# A nanobody on the helices of a bacterial domain

We start with a nanobody resting against the helical face of its target, a bacterial large polyvalent protein-associated domain-containing protein.

The target: MDEIFHKTFTFAKQLAKGFYFGVWAKSPPQCPAFGGEVVHITREGWEHIIDDTARTRNDVLGRLFTLERAKKLLEEAAAFQDHRERTDLPQKVEYWMFEAVVAEVKIRVVVRSIAGGQKHFLSVVKKGTIEKELV

The starting nanobody: QVQLVESGGGLVQAGGSLRLSCAASGITVRNYAMGWYRQAPGKERELVAGILPGSSSGYYADSVKGRFTISRDNAKNTVYLQMNSLKPEDTAVYYCAAANSVLDGFLYWGQGTQVTVSS

Backbone model:
Amino acid sequence: MDEIFHKTFTFAKQLAKGFYFGVWAKSPPQCPAFGGEVVHITREGWEHIIDDTARTRNDVLGRLFTLERAKKLLEEAAAFQDHRERTDLPQKVEYWMFEAVVAEVKIRVVVRSIAGGQKHFLSVVKKGTIEKELV
Amino acid sequence: QVQLVESGGGLVQAGGSLRLSCAASGITVRNYAMGWYRQAPGKERELVAGILPGSSSGYYADSVKGRFTISRDNAKNTVYLQMNSLKPEDTAVYYCAAANSVLDGFLYWGQGTQVTVSS
Repeated sequence: MDEIFHKTFTFAKQLAKGFYFGVWAKSPPQCPAFGGEVVHITREGWEHIIDDTARTRNDVLGRLFTLERAKKLLEEAAAFQDHRERTDLPQKVEYWMFEAVVAEVKIRVVVRSIAGGQKHFLSVVKKGTIEKELV
Repeated sequence: QVQLVESGGGLVQAGGSLRLSCAASGITVRNYAMGWYRQAPGKERELVAGILPGSSSGYYADSVKGRFTISRDNAKNTVYLQMNSLKPEDTAVYYCAAANSVLDGFLYWGQGTQVTVSS
């Protein structure tokens, strides 16, 4: 049981890392919601996605399998759904939240900027499936 | 019951091409991470190529990059591995693999198809 899950997690992480750094980071999205501004794909974003200190590994696995959908969302999104600024920190930190259905799955993507700097991908989560459910 | 059935293996001369197919049932390949592993005699099984759910682009091991292409046909519920410029070192049993974190976290395997590349 644990060995089967370990093999699945290893498979997912290999695929996702190859996609993240080998494909996505080399062609970062020019996001329409930001007037075509590039959203950077960084090591900090990767480390945030694979962080399992506050998440289960199954949760991390789900995020890894959602990365391609996050790419499509950021390439195509004409608007974000929420914008938040942290005012309790020494530096200005802003978040933009996108929610959309991509390839039949509802996802949320978060983009972050620190101290007015470059925007970068921070996280993706699956929020649901709109495929017809079987009874 | 999940089934992955590989086909398209065979004997081919170096420099040749083959296309492997993985017909899936019990899952929807669109929603699964799909990959191809290979295992040569006396070696451990290694990931060769893979694609994330909802993806049209793929991961490739360095040894096959530029020569192999993974693709997905959602209408046929099938995944392909196009193998070009084959070398004797590509000789192995090739296995289709599938996983989805939403359902059960299992890695499903096919039974494999033999690819033999002669000089």

Nothing here is measured: the structures are predictions, and each change in binding reflects how a model judges that variant's interface. Numbering runs sequentially along each chain and follows no antibody scheme.

In the middle, nanobody A33 and A99 lie against target F11 and F65, and framework residues Y37 and L47 also meet that F11. In CDR2, L52 nestles among target L15, A16, F19 and F65. In CDR3, G105 and L107 make backbone hydrogen bonds to target T8. This is our first baseline, the best design so far, from which each mutant is made and against which it is judged.

## CDR2 and the start of CDR3

Our first mutant, P53->N + S101->A, is predicted to diminish binding. The proline lies against target F65, whereas asparagine only grazes target E68 and R69. Alanine at 101 keeps target F65 but loses L61. Either loss of hydrophobic contact could be responsible.

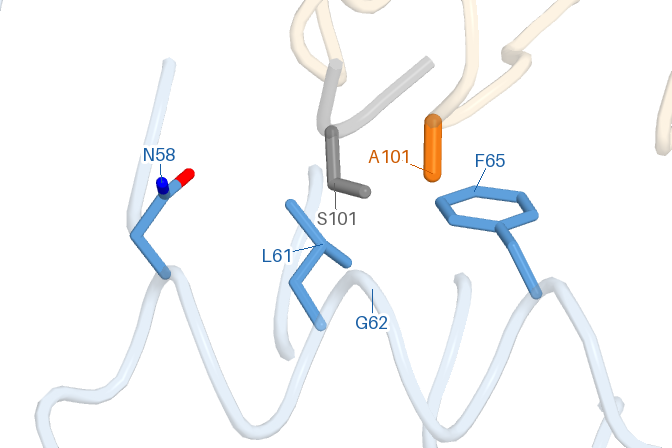
S101->A, with the old side chain gray, the new one orange, and target N58, L61, G62 and F65 blue. In every panel, a dashed line is a polar contact in that particular model; the description keeps to bonds found in a majority of the models.

Now take G58->K + S101->R, which is expected to be a far weaker binder. In the baseline, G58 skims target V23, and S101 touches target L61 and F65. Long, charged side chains may suit these nonpolar neighbors poorly, but the mutant cannot be placed reliably, so we have no new contacts to check.

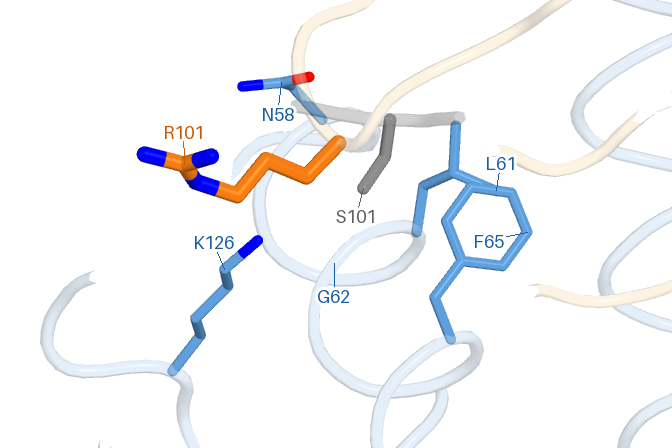
S101->R near target L61, F65 and K126.

With Y59->F + S101->F, predicted binding falls sharply. Nanobody Y59, beside target L15, loses only a hydroxyl, while position 101 gains a whole ring. Crowding near target L61 and F65 seems the likelier cause, though there is no dependable complex to confirm it.

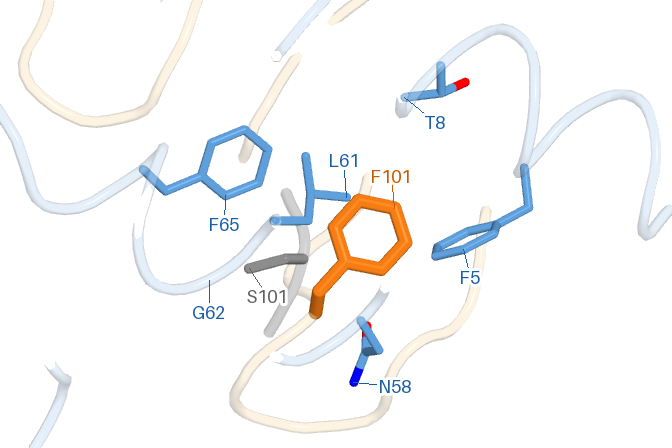
S101->F among target F5, T8, L61 and F65.

I51->Y + A99->Y is predicted to diminish binding greatly. Nanobody I51 hardly reaches target L15, but A99 sits directly against target F11 and F65, where tyrosine may not fit. How this mutant would dock is uncertain, and the starting design remains our baseline.

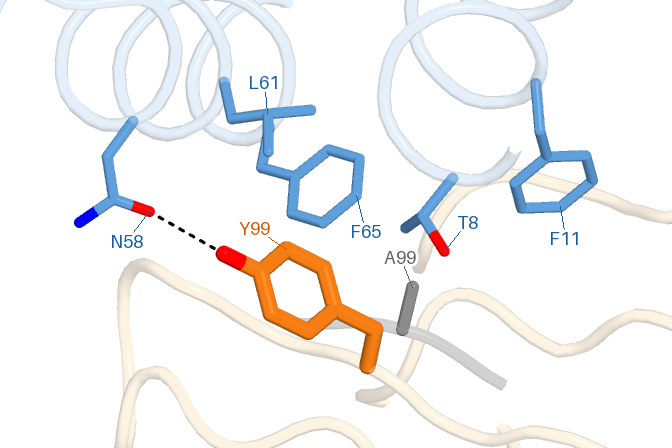
A99->Y beside target T8, F11, L61 and F65.

## CDR1 and the CDR2 turn

R30->N + G54->A is expected to be a much stronger binder, and it becomes the baseline. Position 30 gives up its salt bridge to target E104, so that pairing appears dispensable. Alanine at 54 keeps the backbone hydrogen bond to target K72 and adds contact with target R69, while nanobody S55 gains a hydrogen bond to target E68. The methyl group plausibly fills a small gap and steadies the turn, although we cannot separate the two mutations.

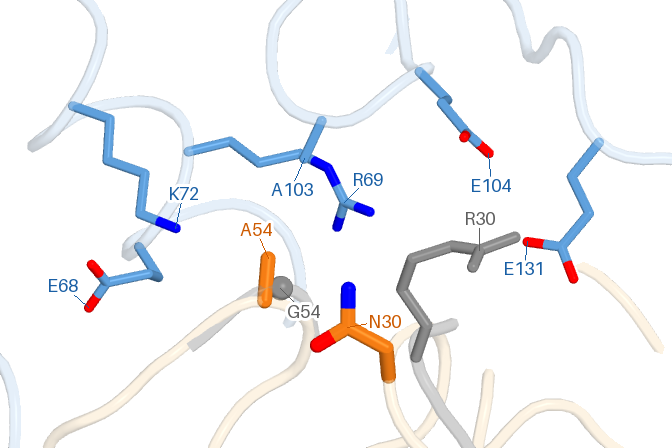
G54->A and R30->N, with target E68, R69, K72 and E104.

## Along CDR3 and across to CDR2

For F106->L + L107->N, the prediction is weaker binding. Position 106 shifts from target I4 to T8. Leucine at 107 lies across target K7, T8 and F11, whereas asparagine merely brushes I4, and the backbone hydrogen bonds from nanobody positions 105 and 107 to target T8 both disappear. The leucine may be what holds this stretch against the helix.

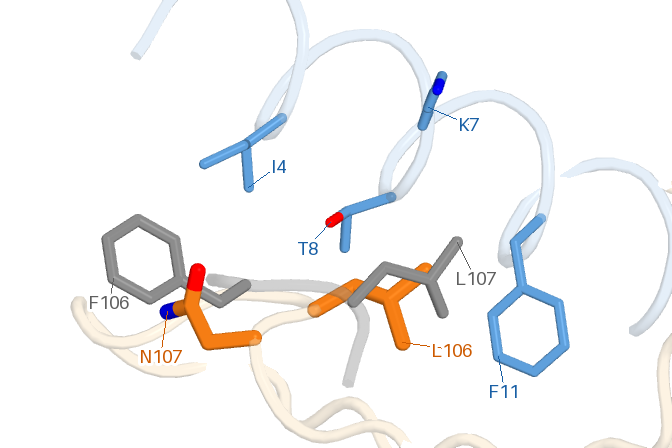
L107->N and F106->L alongside target I4, K7, T8 and F11.

Next, L52->N + L103->V is predicted to diminish binding severely, leaving no trustworthy docking. Nanobody L103 has no lasting target contact, while L52 meets target L15, A16 and F19. Suspicion therefore falls on putting a polar amide into that greasy patch.

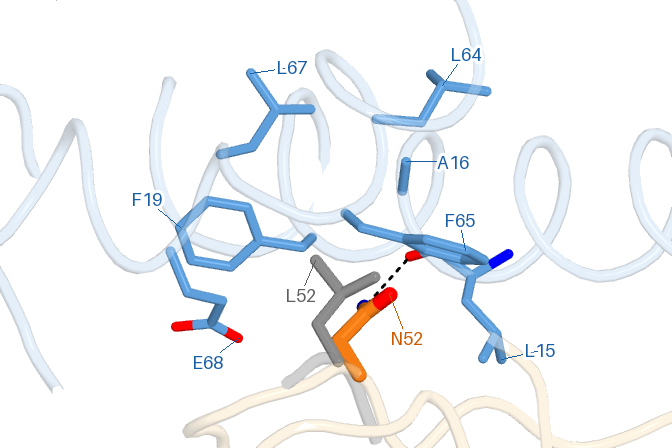
L52->N facing target L15, A16, F19 and F65.

S101->L + F106->T leaves predicted binding about the same, so we keep the baseline. Leucine extends the contact at 101 from target L61 to N58 and G62, while threonine at 106 largely lets go of target I4. A gain and a loss may cancel, or neither may matter much. Either way, position 101 can accept something larger than serine.

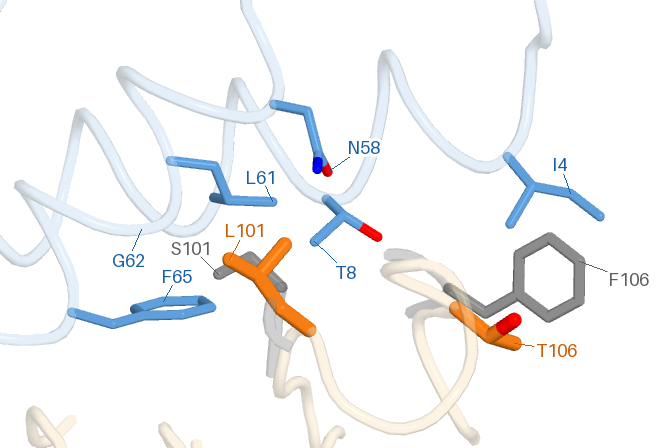
S101->L and F106->T, with target I4, T8, N58, L61 and G62.

I51->V + L103->R is predicted to boost binding, and both mutations carry forward. Valine skims target L15 just as isoleucine does, and arginine adds only a glancing touch on target L134. Its positive charge might suit the neighboring target E133, but the contacts do not really explain the gain.

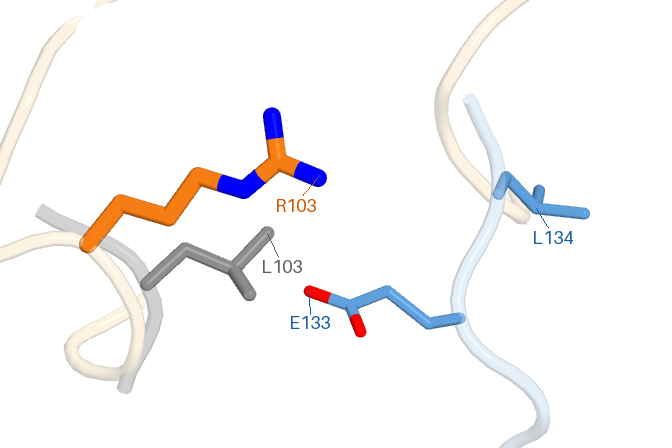
L103->R near target E133 and L134.

A54->G + R103->S is expected to be a weaker binder. Glycine loses both the contact with target R69 and the hydrogen bond to K72, and serine loses the faint touch on target L134. This fits a useful role for alanine at 54, though again two positions change together.

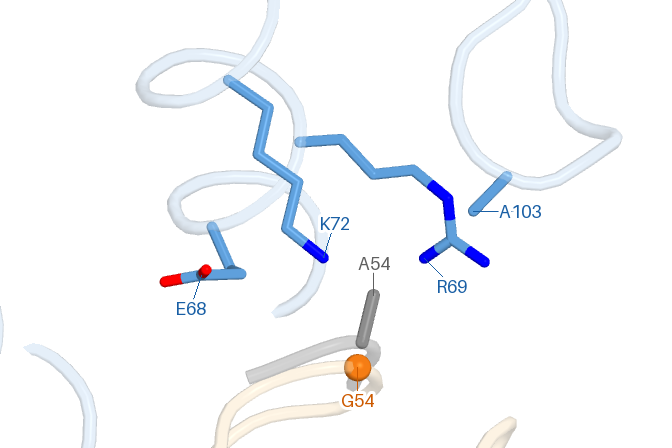
A54->G beside target E68, R69 and K72.

## The hydrophobic center

L52->Y + F106->M brings a large drop in predicted binding. Tyrosine keeps target L15 and F19, loses A16, reaches F65 and E68, and hydrogen bonds to the backbone of L64. But look at its neighbors: nanobody P53 loses target F65, and nanobody A54 loses target R69 and K72. Methionine at 106 also loosens contact with target I4. The larger ring seems to win its own contacts by displacing the rest of the turn.

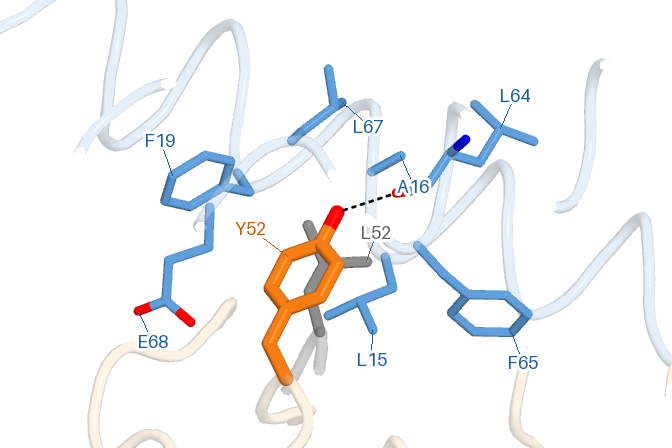
L52->Y among target L15, F19, L64, F65 and E68.

L52->R + P53->L is expected to be a much weaker binder. The original pair covers target L15, A16, F19 and F65, and the mutant finds no convincing position. Burying a charge could be costly, as could losing the proline's rigidity.

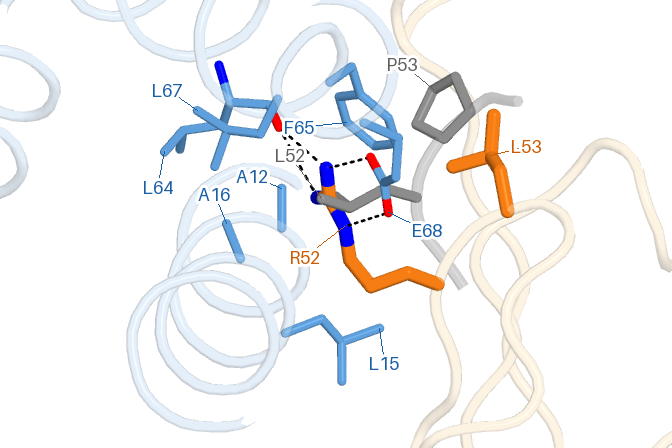
L52->R and P53->L, with target L15, A16, L64 and F65.

A99->K + G105->P is predicted to diminish binding steeply. With no reliable complex, we reason from the baseline. Lysine would bring bulk and charge against target F11 and F65, while proline would constrain the backbone and remove its amide hydrogen where nanobody G105 bonds to target T8.

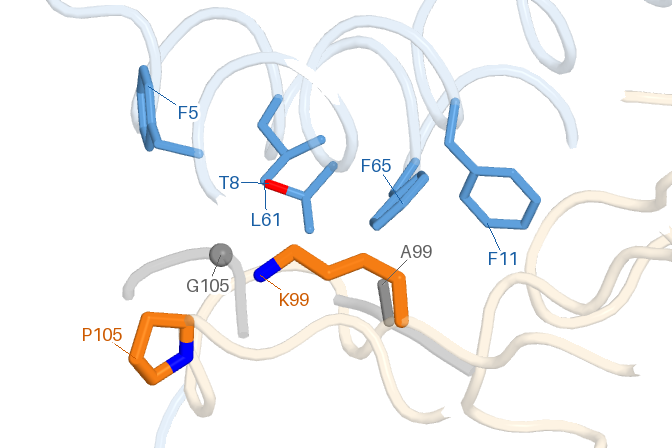
A99->K and G105->P near target T8, F11 and F65.

## Around the rim

S56->D + V102->D is expected to be a stronger binder and takes over as the baseline. Position 56 has no persistent target contact before or after. At 102, valine scarcely reaches target K126, whereas aspartate settles against it and forms a salt bridge. That charge pair is the likeliest explanation, though it is not tested alone.

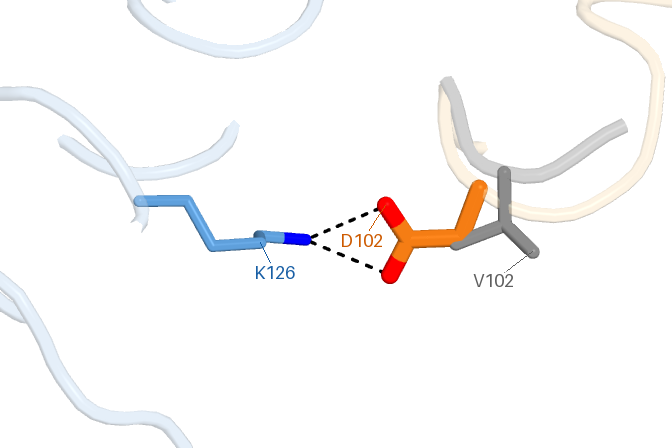
V102->D next to target K126.

With M34->F + L107->E, we expect a far weaker binder. Position 34 is only marginally in touch with the target either way. Glutamate at 107 gives up the leucine's hold on target K7, T8 and F11, including the backbone hydrogen bond. Nanobody A33 also loses target F11, and nanobody S57 loses target F19 and V23. A charge probably suits the leucine's site poorly, and phenylalanine at 34 may shift the loops from within.

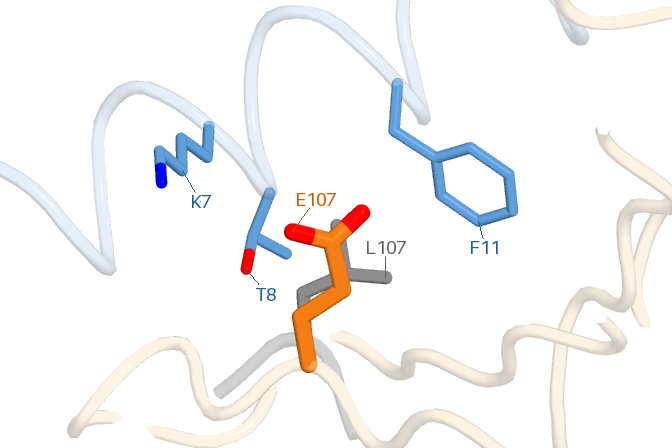
L107->E alongside target K7, T8 and F11.

## The whole interface

The best design carries R30->N + I51->V + G54->A + S56->D + V102->D + L103->R. It is expected to be a much stronger binder than the start, and its interface is predicted with confidence.

Its sequence: QVQLVESGGGLVQAGGSLRLSCAASGITVNNYAMGWYRQAPGKERELVAGVLPASDSGYYADSVKGRFTISRDNAKNTVYLQMNSLKPEDTAVYYCAAANSDRDGFLYWGQGTQVTVSS

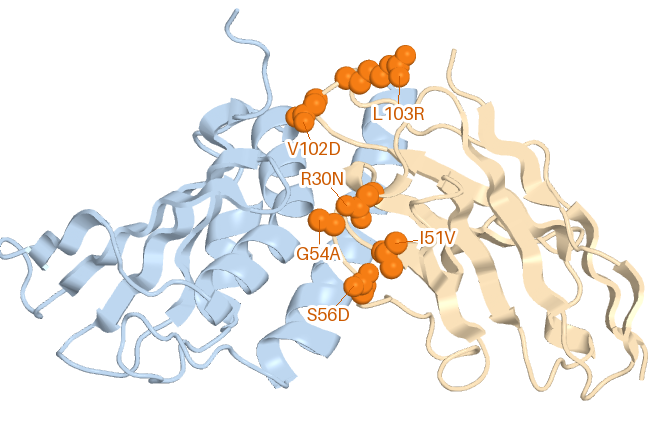
The final complex, with the target pale blue, the nanobody pale orange, and side chains that differ from the start as orange spheres.

So what does this target want? Since the mutations come in pairs, each preference is an inference. The predictions favor a snug, nonpolar center: small residues at nanobody positions 33 and 99 against target F11 and F65, leucine at 52 against target L15, A16 and F19, and proline at 53. They also favor leucine at 107, with the CDR3 backbone bonded to target T8. Framework Y37 and L47 help cover target F11, though no alternatives are tried.

Around that center, the favored choices are alanine at 54 by target R69 and K72, and an acidic residue at 102 facing target K126. Position 101 accepts serine or leucine, while mutants with arginine or phenylalanine there fare badly. The predictions argue against bulk at 99, polar, charged or aromatic replacements at 52, and polar or charged ones at 107. They favor keeping the hydrophobic center intact and adding modest, well-matched contacts at its edge.